The target was a putative Se/S carrier protein-like domain-containing protein from Eubacteriales.

Target sequence: MKKTVFVFGTLTYTQRGREALRRRGILTKIIRTPVQYRNGSCGYSLLVINRVDESVEILRAMNIPVQGVYPADLE

Starting nanobody, numbered sequentially along the chain: EVQLVESGGGLVQPGGSLRLSCAASGRISSSYVFGWFRQAPGKGRELVASIALRSGITYYPDSVEGRFTISRDNAKRMVYLQMNSLRAEDTAVYYCAAVEISDLFEGYRYWGQGTQVTVSS

Predicted complex (target, then binder):
């Protein structure tokens, strides 16, 4: 549906999240966390292009902690 | 809120099988993910299987893949763990745990009391 930013507490969790979604065929890109979503955490996030609901389920099923899920405002 | 009760633990020989059950009650919906964790003496809790109730998406770490199978019966509010080809290193207390998918910041929120699985000759 809409592109979505997944914010993680560490780069390690960001990379694990990317690999988990890649193995399930879900397109992602590591991006710098948009400034409005930075809460003193890791400066890198996953941009998830589609299949966002499925991505949430996968990350929860793998117990990969996510600090926030936000709409991508890539104007 | 949500209560979880495990059953089915016990003593089994190496190579044997065991099926754990998790009965869930309270405000459960399809937006939950269930997991089985285990904790051996002196170690931290380790996720060994999980299932998203809505989609049926499952996850297994390499240490148990091919031997353990998680399943659900949403109508009965039951989650199961079928454990085959058991090994001594599978000896642990096994916990059922649950979390709503919208709760993205924390690990699993609800936990059962645990059921002991002992694999010994």
């Amino acid at each position: 549906m809409k592109k979505t930013v997944f914010v993680f507490g560490t780069l390690t969790y960001t990379q694990r999240g990317r690999e988990a979604l890649r193995r399930r065929g879900i397109l992602t890109k590591i991006i710098r966390t948009p400034v409005q979503y930075r809460n003193g955490s890791c400066g890198y996030s996953l941009l998830v292009i589609n299949r966002v609901d499925e991505s949430v389920e996968i990350l929860r099923a793998m117990n990969i902690p996510v600090q926030g899920v936000y709409p991508a405002d890539l104007e | 809120e949500v209560q979880l009760v495990e059953s089915g633990g016990g003593l089994v020989q190496p190579g044997g099988s065991l099926r754990l059950s998790c009965a869930a009650s309270g405000r459960i919906s399809s937006s939950y993910v269930f997991g089985w964790f285990r904790q051996a003496p002196g170690k931290g809790r380790e996720l060994v299987a999980s299932i998203a109730l809505r989609s049926g998406i499952t996850y297994y770490p390499d240490s148990v893949e091919g031997r353990f199978t998680i399943s659900r019966d949403n109508a009965k509010r039951m989650v199961y763990l079928q454990m085959n080809s058991l090994r001594a290193e599978d000896t642990a207390v096994y916990y059922c745990a649950a979390v709503e998918i919208s709760d993205l910041f924390e690990g699993y929120r609800y936990w059962g009391q645990g059921t002991q699985v002992t694999v010994s000759s």

All structures and binding outcomes here are predictions from modelled interfaces, not measurements.

The first variant combined the binder swaps p.Val33Arg and p.Ile57Phe. Val33 in CDR1 had rested against target Arg60 and Ala61, and Ile57 in CDR2 against target Glu54 and Ile58. In predicted binding, the starting design, as baseline, held a large advantage. The variant could not be placed reliably, perhaps because of added bulk or a positive charge beside target Arg60.

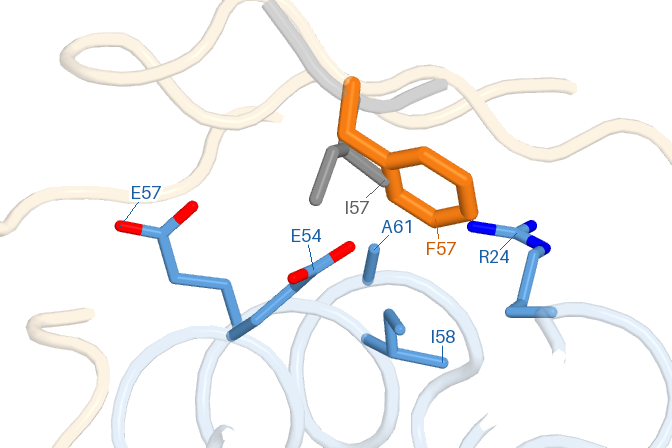
p.Ile57Phe overlaid on the baseline pose near target Glu54 and Ile58, with the old side chain gray, the new one orange and target residues blue. These views use one predicted model apiece and draw its polar contacts as dashes; the text goes by what most predictions agree on, which may be fewer bonds.

The swaps p.Arg54Asn and p.Leu104Ile replaced a CDR2 salt bridge to target Glu57 and a CDR3 residue that grazed target Arg60 and Val66. They were predicted to destabilize the complex. Asn54 offered only a hydrogen bond to Glu57, Ile104 grazed only Arg60, and binder Tyr59 lost contact with target Ala61. Losing the charge pair plausibly contributed.

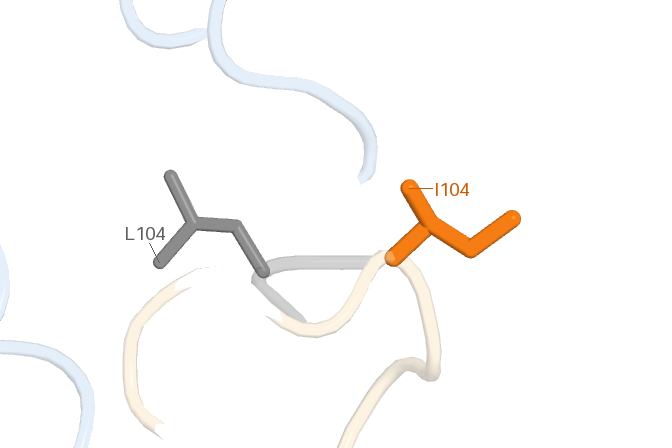
p.Leu104Ile, with no target residue close enough to draw.

Next, p.Val33Leu and p.Tyr59Glu altered the valine beside target Arg60 and Ala61 and the CDR2 ring against target Ala61 and Met62. Applied together, they yielded a much looser predicted binder. No dependable pose emerged; a carboxylate probably suited this nonpolar patch poorly, although leucine may also have crowded it.

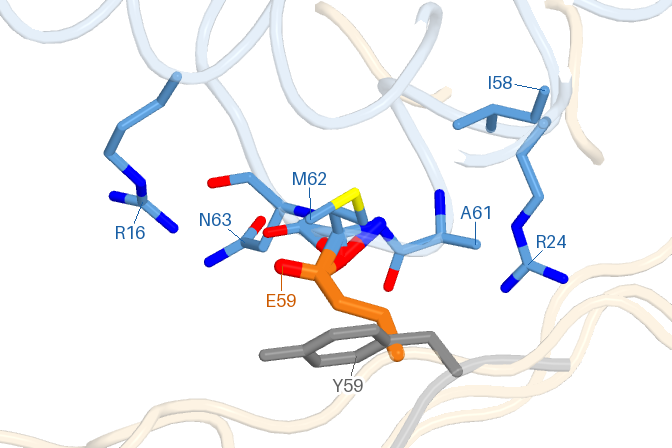
p.Tyr59Glu near target Ala61 and Met62.

The pair p.Tyr59Gly and p.Phe105Trp changed the same tyrosine and a CDR3 residue with no steady target contact. It was computed to be strongly affinity-reducing. The binding mode was unresolved, possibly because glycine left target Ala61 and Met62 uncovered.

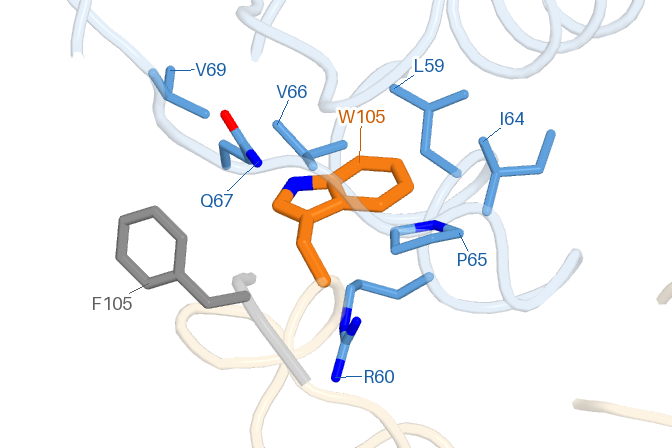
p.Phe105Trp overlaid on the baseline pose near target Arg60, Val66 and Gln67.

A single swap, p.Phe105Asn, replaced that unengaged phenylalanine. Against the baseline, predicted binding was about tied, and the swap was not kept. Asn105 only brushed target Arg60, while binder Tyr59 lost contact with target Ala61.

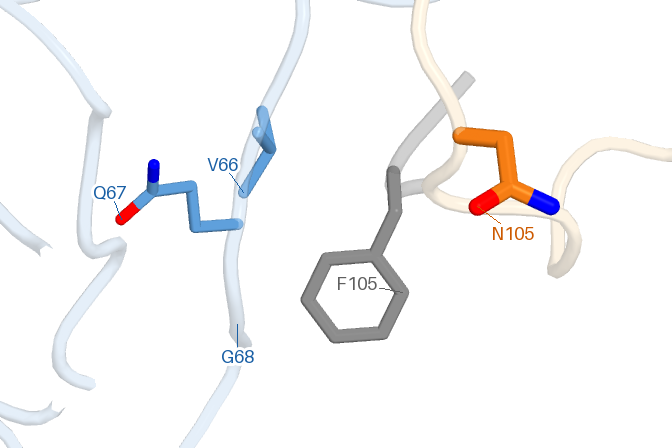
p.Phe105Asn near target Val66, Gln67 and Gly68.

The swaps p.Ser50Tyr and p.Tyr59Trp both lay in CDR2. Ser50 had touched target Ala61 and hydrogen-bonded to its backbone, while Tyr59 covered Ala61 and Met62. The modelled outcome was a greatly destabilized complex. No credible pose was found, suggesting too little room for the added bulk.

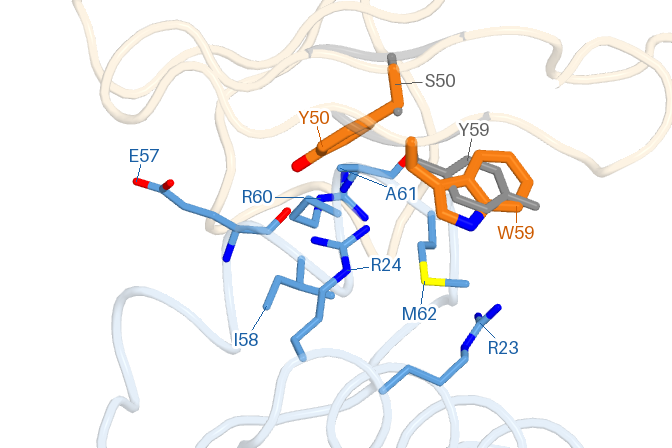
p.Ser50Tyr and p.Tyr59Trp overlaid on the baseline pose near target Ala61 and Met62.

Another variant joined p.Ser50Tyr, at that Ala61 contact, to p.Asp103Thr, where the CDR3 backbone hydrogen-bonded to target Arg60. This gave a far looser predicted binder. Placement was again uncertain, casting suspicion on the shared Tyr50 without isolating it.

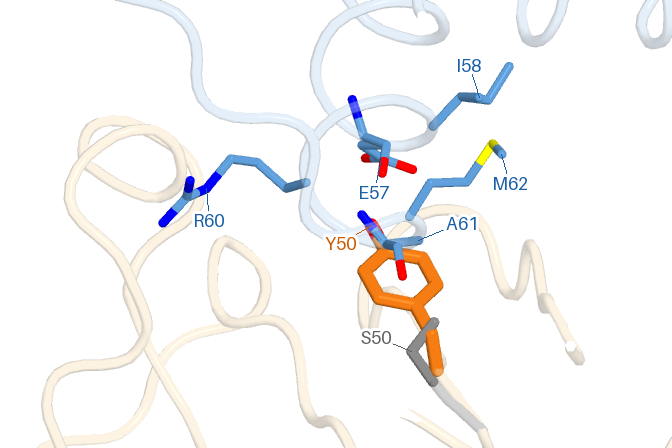
p.Ser50Tyr overlaid on the baseline pose near target Arg60 and Ala61.

The swap p.Phe105Tyr added a hydroxyl to the ring that lacked a steady partner. It was predicted to be affinity-neutral and was not retained. Tyr105 gained a backbone hydrogen bond to target Arg60, without evident benefit.

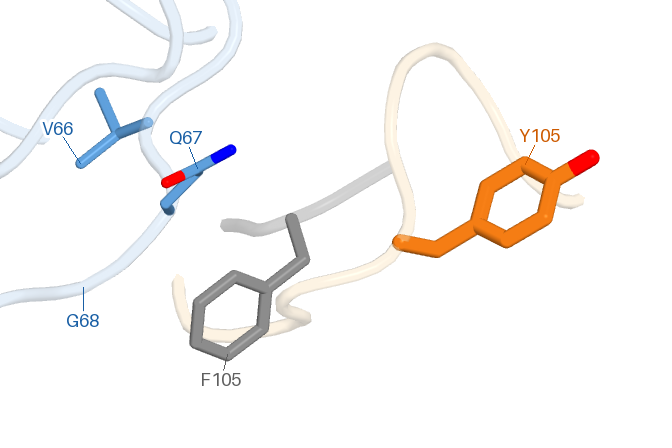
p.Phe105Tyr near target Val66, Gln67 and Gly68.

The swap p.Ile101Val shortened a CDR3 side chain lying against target Glu57 and Arg60. In predicted binding, the advantage went to the variant, which became the baseline. Val101 contacted target Val56 and Glu57, so the smaller branched group may have fitted this face of the helix better.

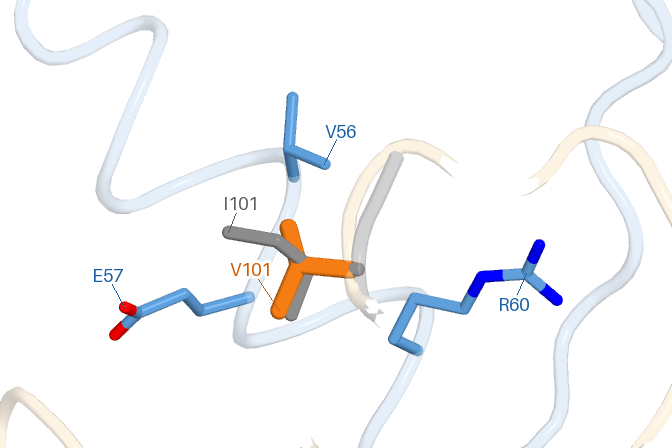
p.Ile101Val near target Val56, Glu57 and Arg60.

The pair p.Ser55Gln and p.Tyr108Arg altered a CDR2 hydrogen bond to target Glu57 and a CDR3 contact with target Asn63. It was expected to destabilize the complex severely. The model settled on no reliable arrangement. Glutamine may have been too long for the serine's bond, or arginine a poor substitute for the ring.

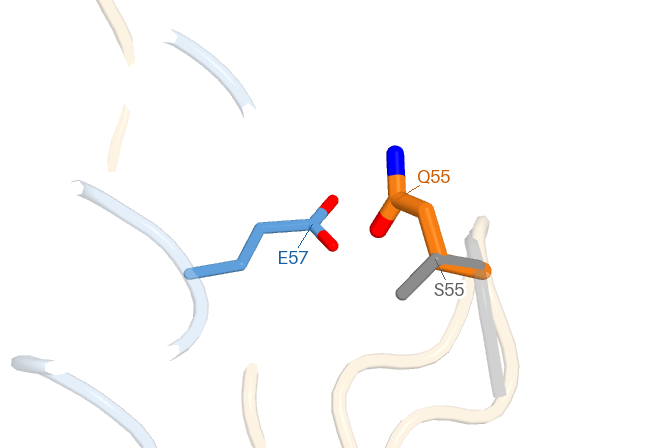
p.Ser55Gln overlaid on the baseline pose beside target Glu57.

The swaps p.Asp103Ala and p.Phe105Asn changed a residue whose backbone bonded to target Arg60 and the still unengaged phenylalanine. They yielded a tighter predicted binder and were both carried forward. Ala103 kept the backbone bond. Asn105 lay against target Val66 and Gln67, forming a backbone-to-backbone hydrogen bond with Val66, and binder Leu104 reached target Gly68 and Val69. Since Asn105 alone had been neutral in an earlier background, removing the aspartate may have helped the loop settle along the target's strand.

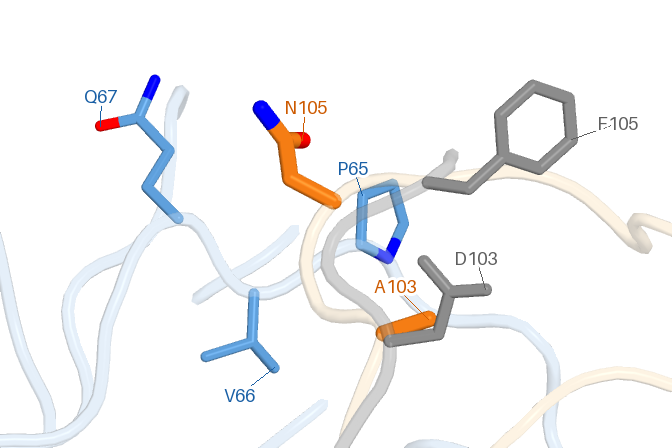
p.Asp103Ala and p.Phe105Asn near target Pro65, Val66 and Gln67.

Next came p.Tyr59Trp, at the contact with target Ala61 and Met62, and p.Glu106Ser, at a CDR3 backbone hydrogen bond to target Arg60. The pair was computed to be affinity-reducing. Ser106 preserved the bond, but Trp59 touched only Met62. The larger ring possibly fitted less well, although losing an acid near Arg60 could also have mattered.

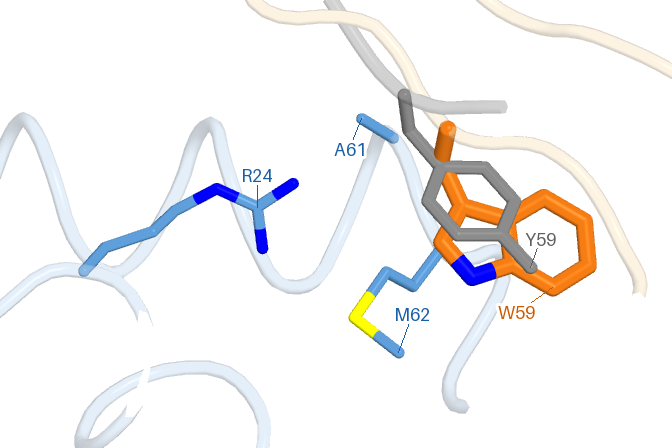
p.Tyr59Trp near target Arg24, Ala61 and Met62.

The swaps p.Ala52Val and p.Tyr108Trp enlarged a CDR2 residue against target Glu57 and the ring against target Asn63. Predicted binding favored the variant over the baseline, and both swaps were kept. Val52 still touched Glu57, while Trp108 retained the Asn63 contact and added a hydrogen bond to it. Binder Val33 gained contact with target Ala61, and binder Leu104 lost target Gly68. Fuller packing or the new bond could have explained the gain.

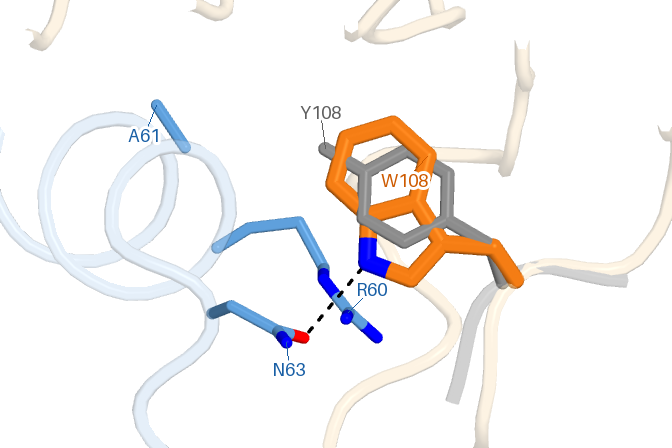
p.Tyr108Trp near target Arg60, Ala61 and Asn63.

The pair p.Glu100Arg and p.Trp108Tyr reversed a CDR3 charge that grazed target Arg60 and reverted the ring bonded to target Asn63. The modelled stability of the complex was essentially unchanged, and the baseline stood. Arg100 remained marginal, and Tyr108 touched Asn63 without the hydrogen bond. Binder Val101 gained target Arg60, perhaps offsetting binder Val33's loss of target Ala61.

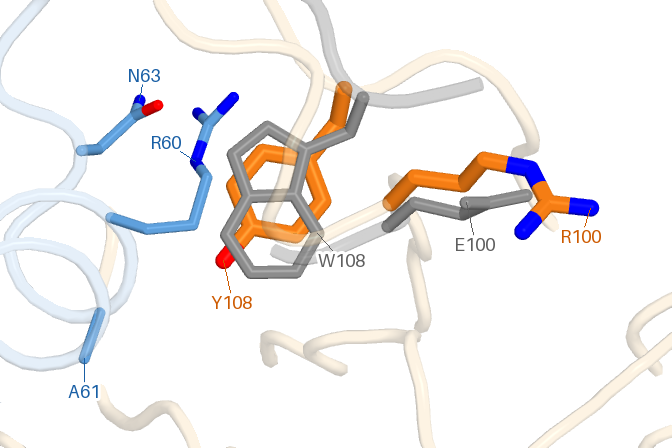
p.Glu100Arg and p.Trp108Tyr near target Arg60, Ala61 and Asn63.

The swaps p.Ser50Phe and p.Val101Gln replaced the serine bonded to target Ala61 and the valine against target Val56 and Glu57. They produced a much looser predicted binder. No trustworthy pose resulted, as with every aromatic tried at position 50, though a longer, polar residue at 101 may have contributed.

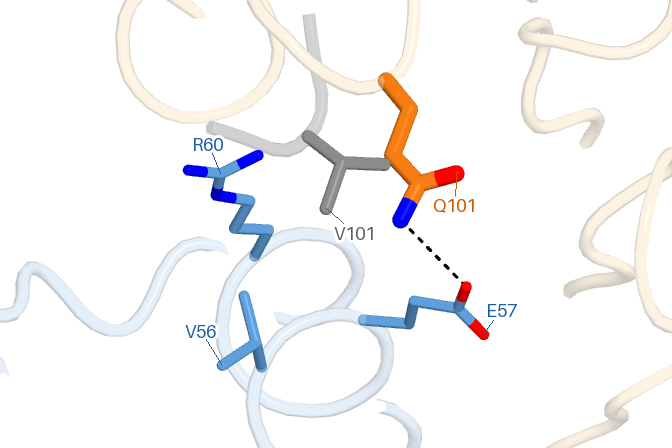
p.Val101Gln near target Val56, Glu57 and Arg60.

Another variant paired p.Trp108Tyr, at target Asn63, with p.Arg109Ala, at a CDR3 position without steady target contact. It was predicted to be affinity-neutral and was set aside. Ala109 also stayed clear of the target. The hydrogen bond to Asn63 and binder Val33's contact with target Ala61 disappeared, apparently at little cost.

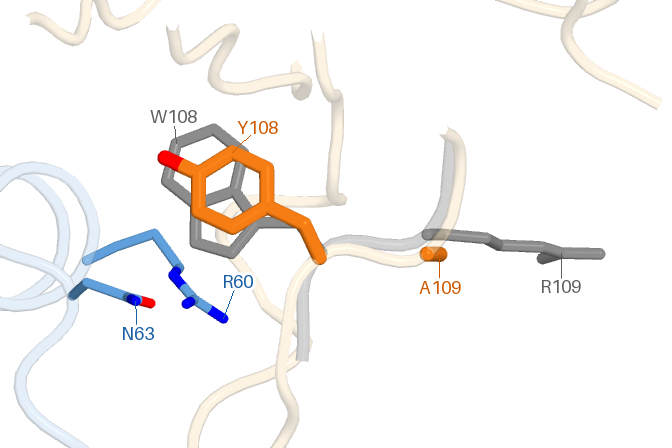
p.Trp108Tyr and p.Arg109Ala near target Arg60 and Asn63.

The swap p.Phe34Met, at a CDR1 residue with no steady target contact, was then combined with p.Trp108Tyr at the Asn63 site. Predicted binding roughly tied with the baseline, which was retained. Met34 stayed unengaged, and the contacts shifted as they had alongside p.Glu100Arg. The repeated ties with Tyr108 suggested that tryptophan was dispensable and that Val52 may have supplied much of the earlier gain, although neither was tested alone.

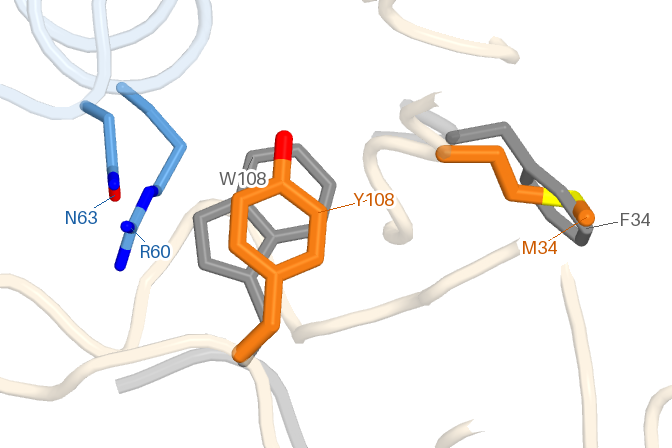
p.Phe34Met and p.Trp108Tyr, with target Arg60 and Asn63.

The swap p.Phe34Val shrank the same noncontacting residue. It left the modelled complex about as stable as before and was not adopted. Val34 made no steady contact either, consistent with a side chain facing into the nanobody.

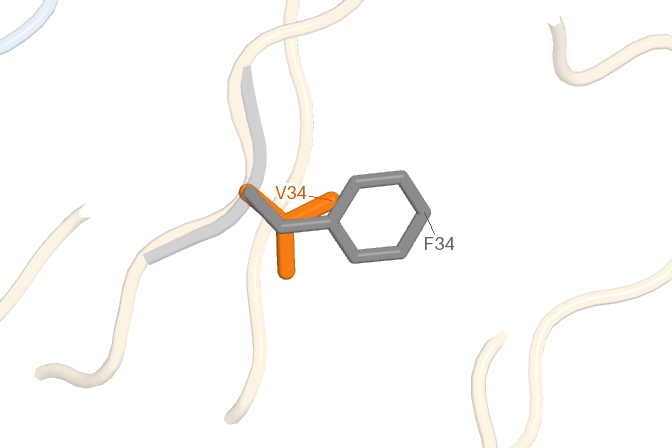
p.Phe34Val, with no target residue close enough to draw.

The best design carried p.Ala52Val, p.Ile101Val, p.Asp103Ala, p.Phe105Asn and p.Tyr108Trp. It had a confidently modelled interface and was predicted to bind far better than the starting nanobody.

Final sequence: EVQLVESGGGLVQPGGSLRLSCAASGRISSSYVFGWFRQAPGKGRELVASIVLRSGITYYPDSVEGRFTISRDNAKRMVYLQMNSLRAEDTAVYYCAAVEVSALNEGWRYWGQGTQVTVSS

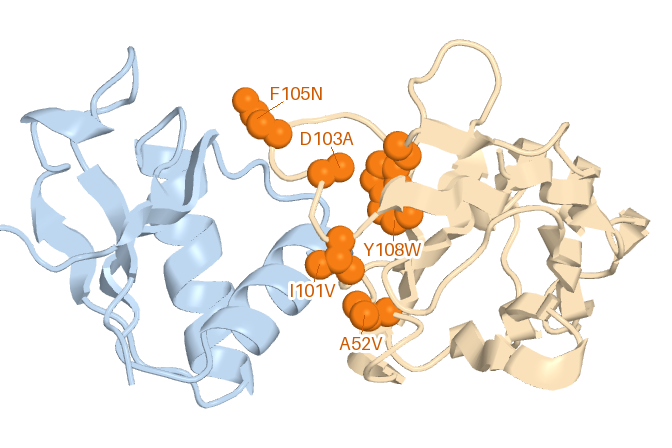
The final complex, with the target pale blue, the binder pale orange and the side chains changed from the start as orange spheres.

Overall, the predictions favored a close fit to the target helix bearing Glu57, Arg60, Ala61 and Met62. Around Glu57, they favored binder Arg54 for a salt bridge, Ser55 for a hydrogen bond, and compact valines at 52 and 101. Around Ala61 and Met62, they favored small side chains at binder positions 33 and 50 and tyrosine at 59. Target Arg60 was held by backbone hydrogen bonds from binder positions 103 and 106, neither of which required an acidic side chain.

Beyond the helix, the preferred designs combined Ala103 with Asn105, laying binder Leu104 and Asn105 along target Val66 to Val69, and set tryptophan or tyrosine at 108 against target Asn63. Binder positions 34, 100 and 109 tolerated the swaps tried. The predictions disfavored variants with larger residues at 33, 55 or 57, aromatics at 50, replacements of Arg54 or Tyr59, glutamine at 101 or arginine at 108, although each of these was tested only alongside another swap.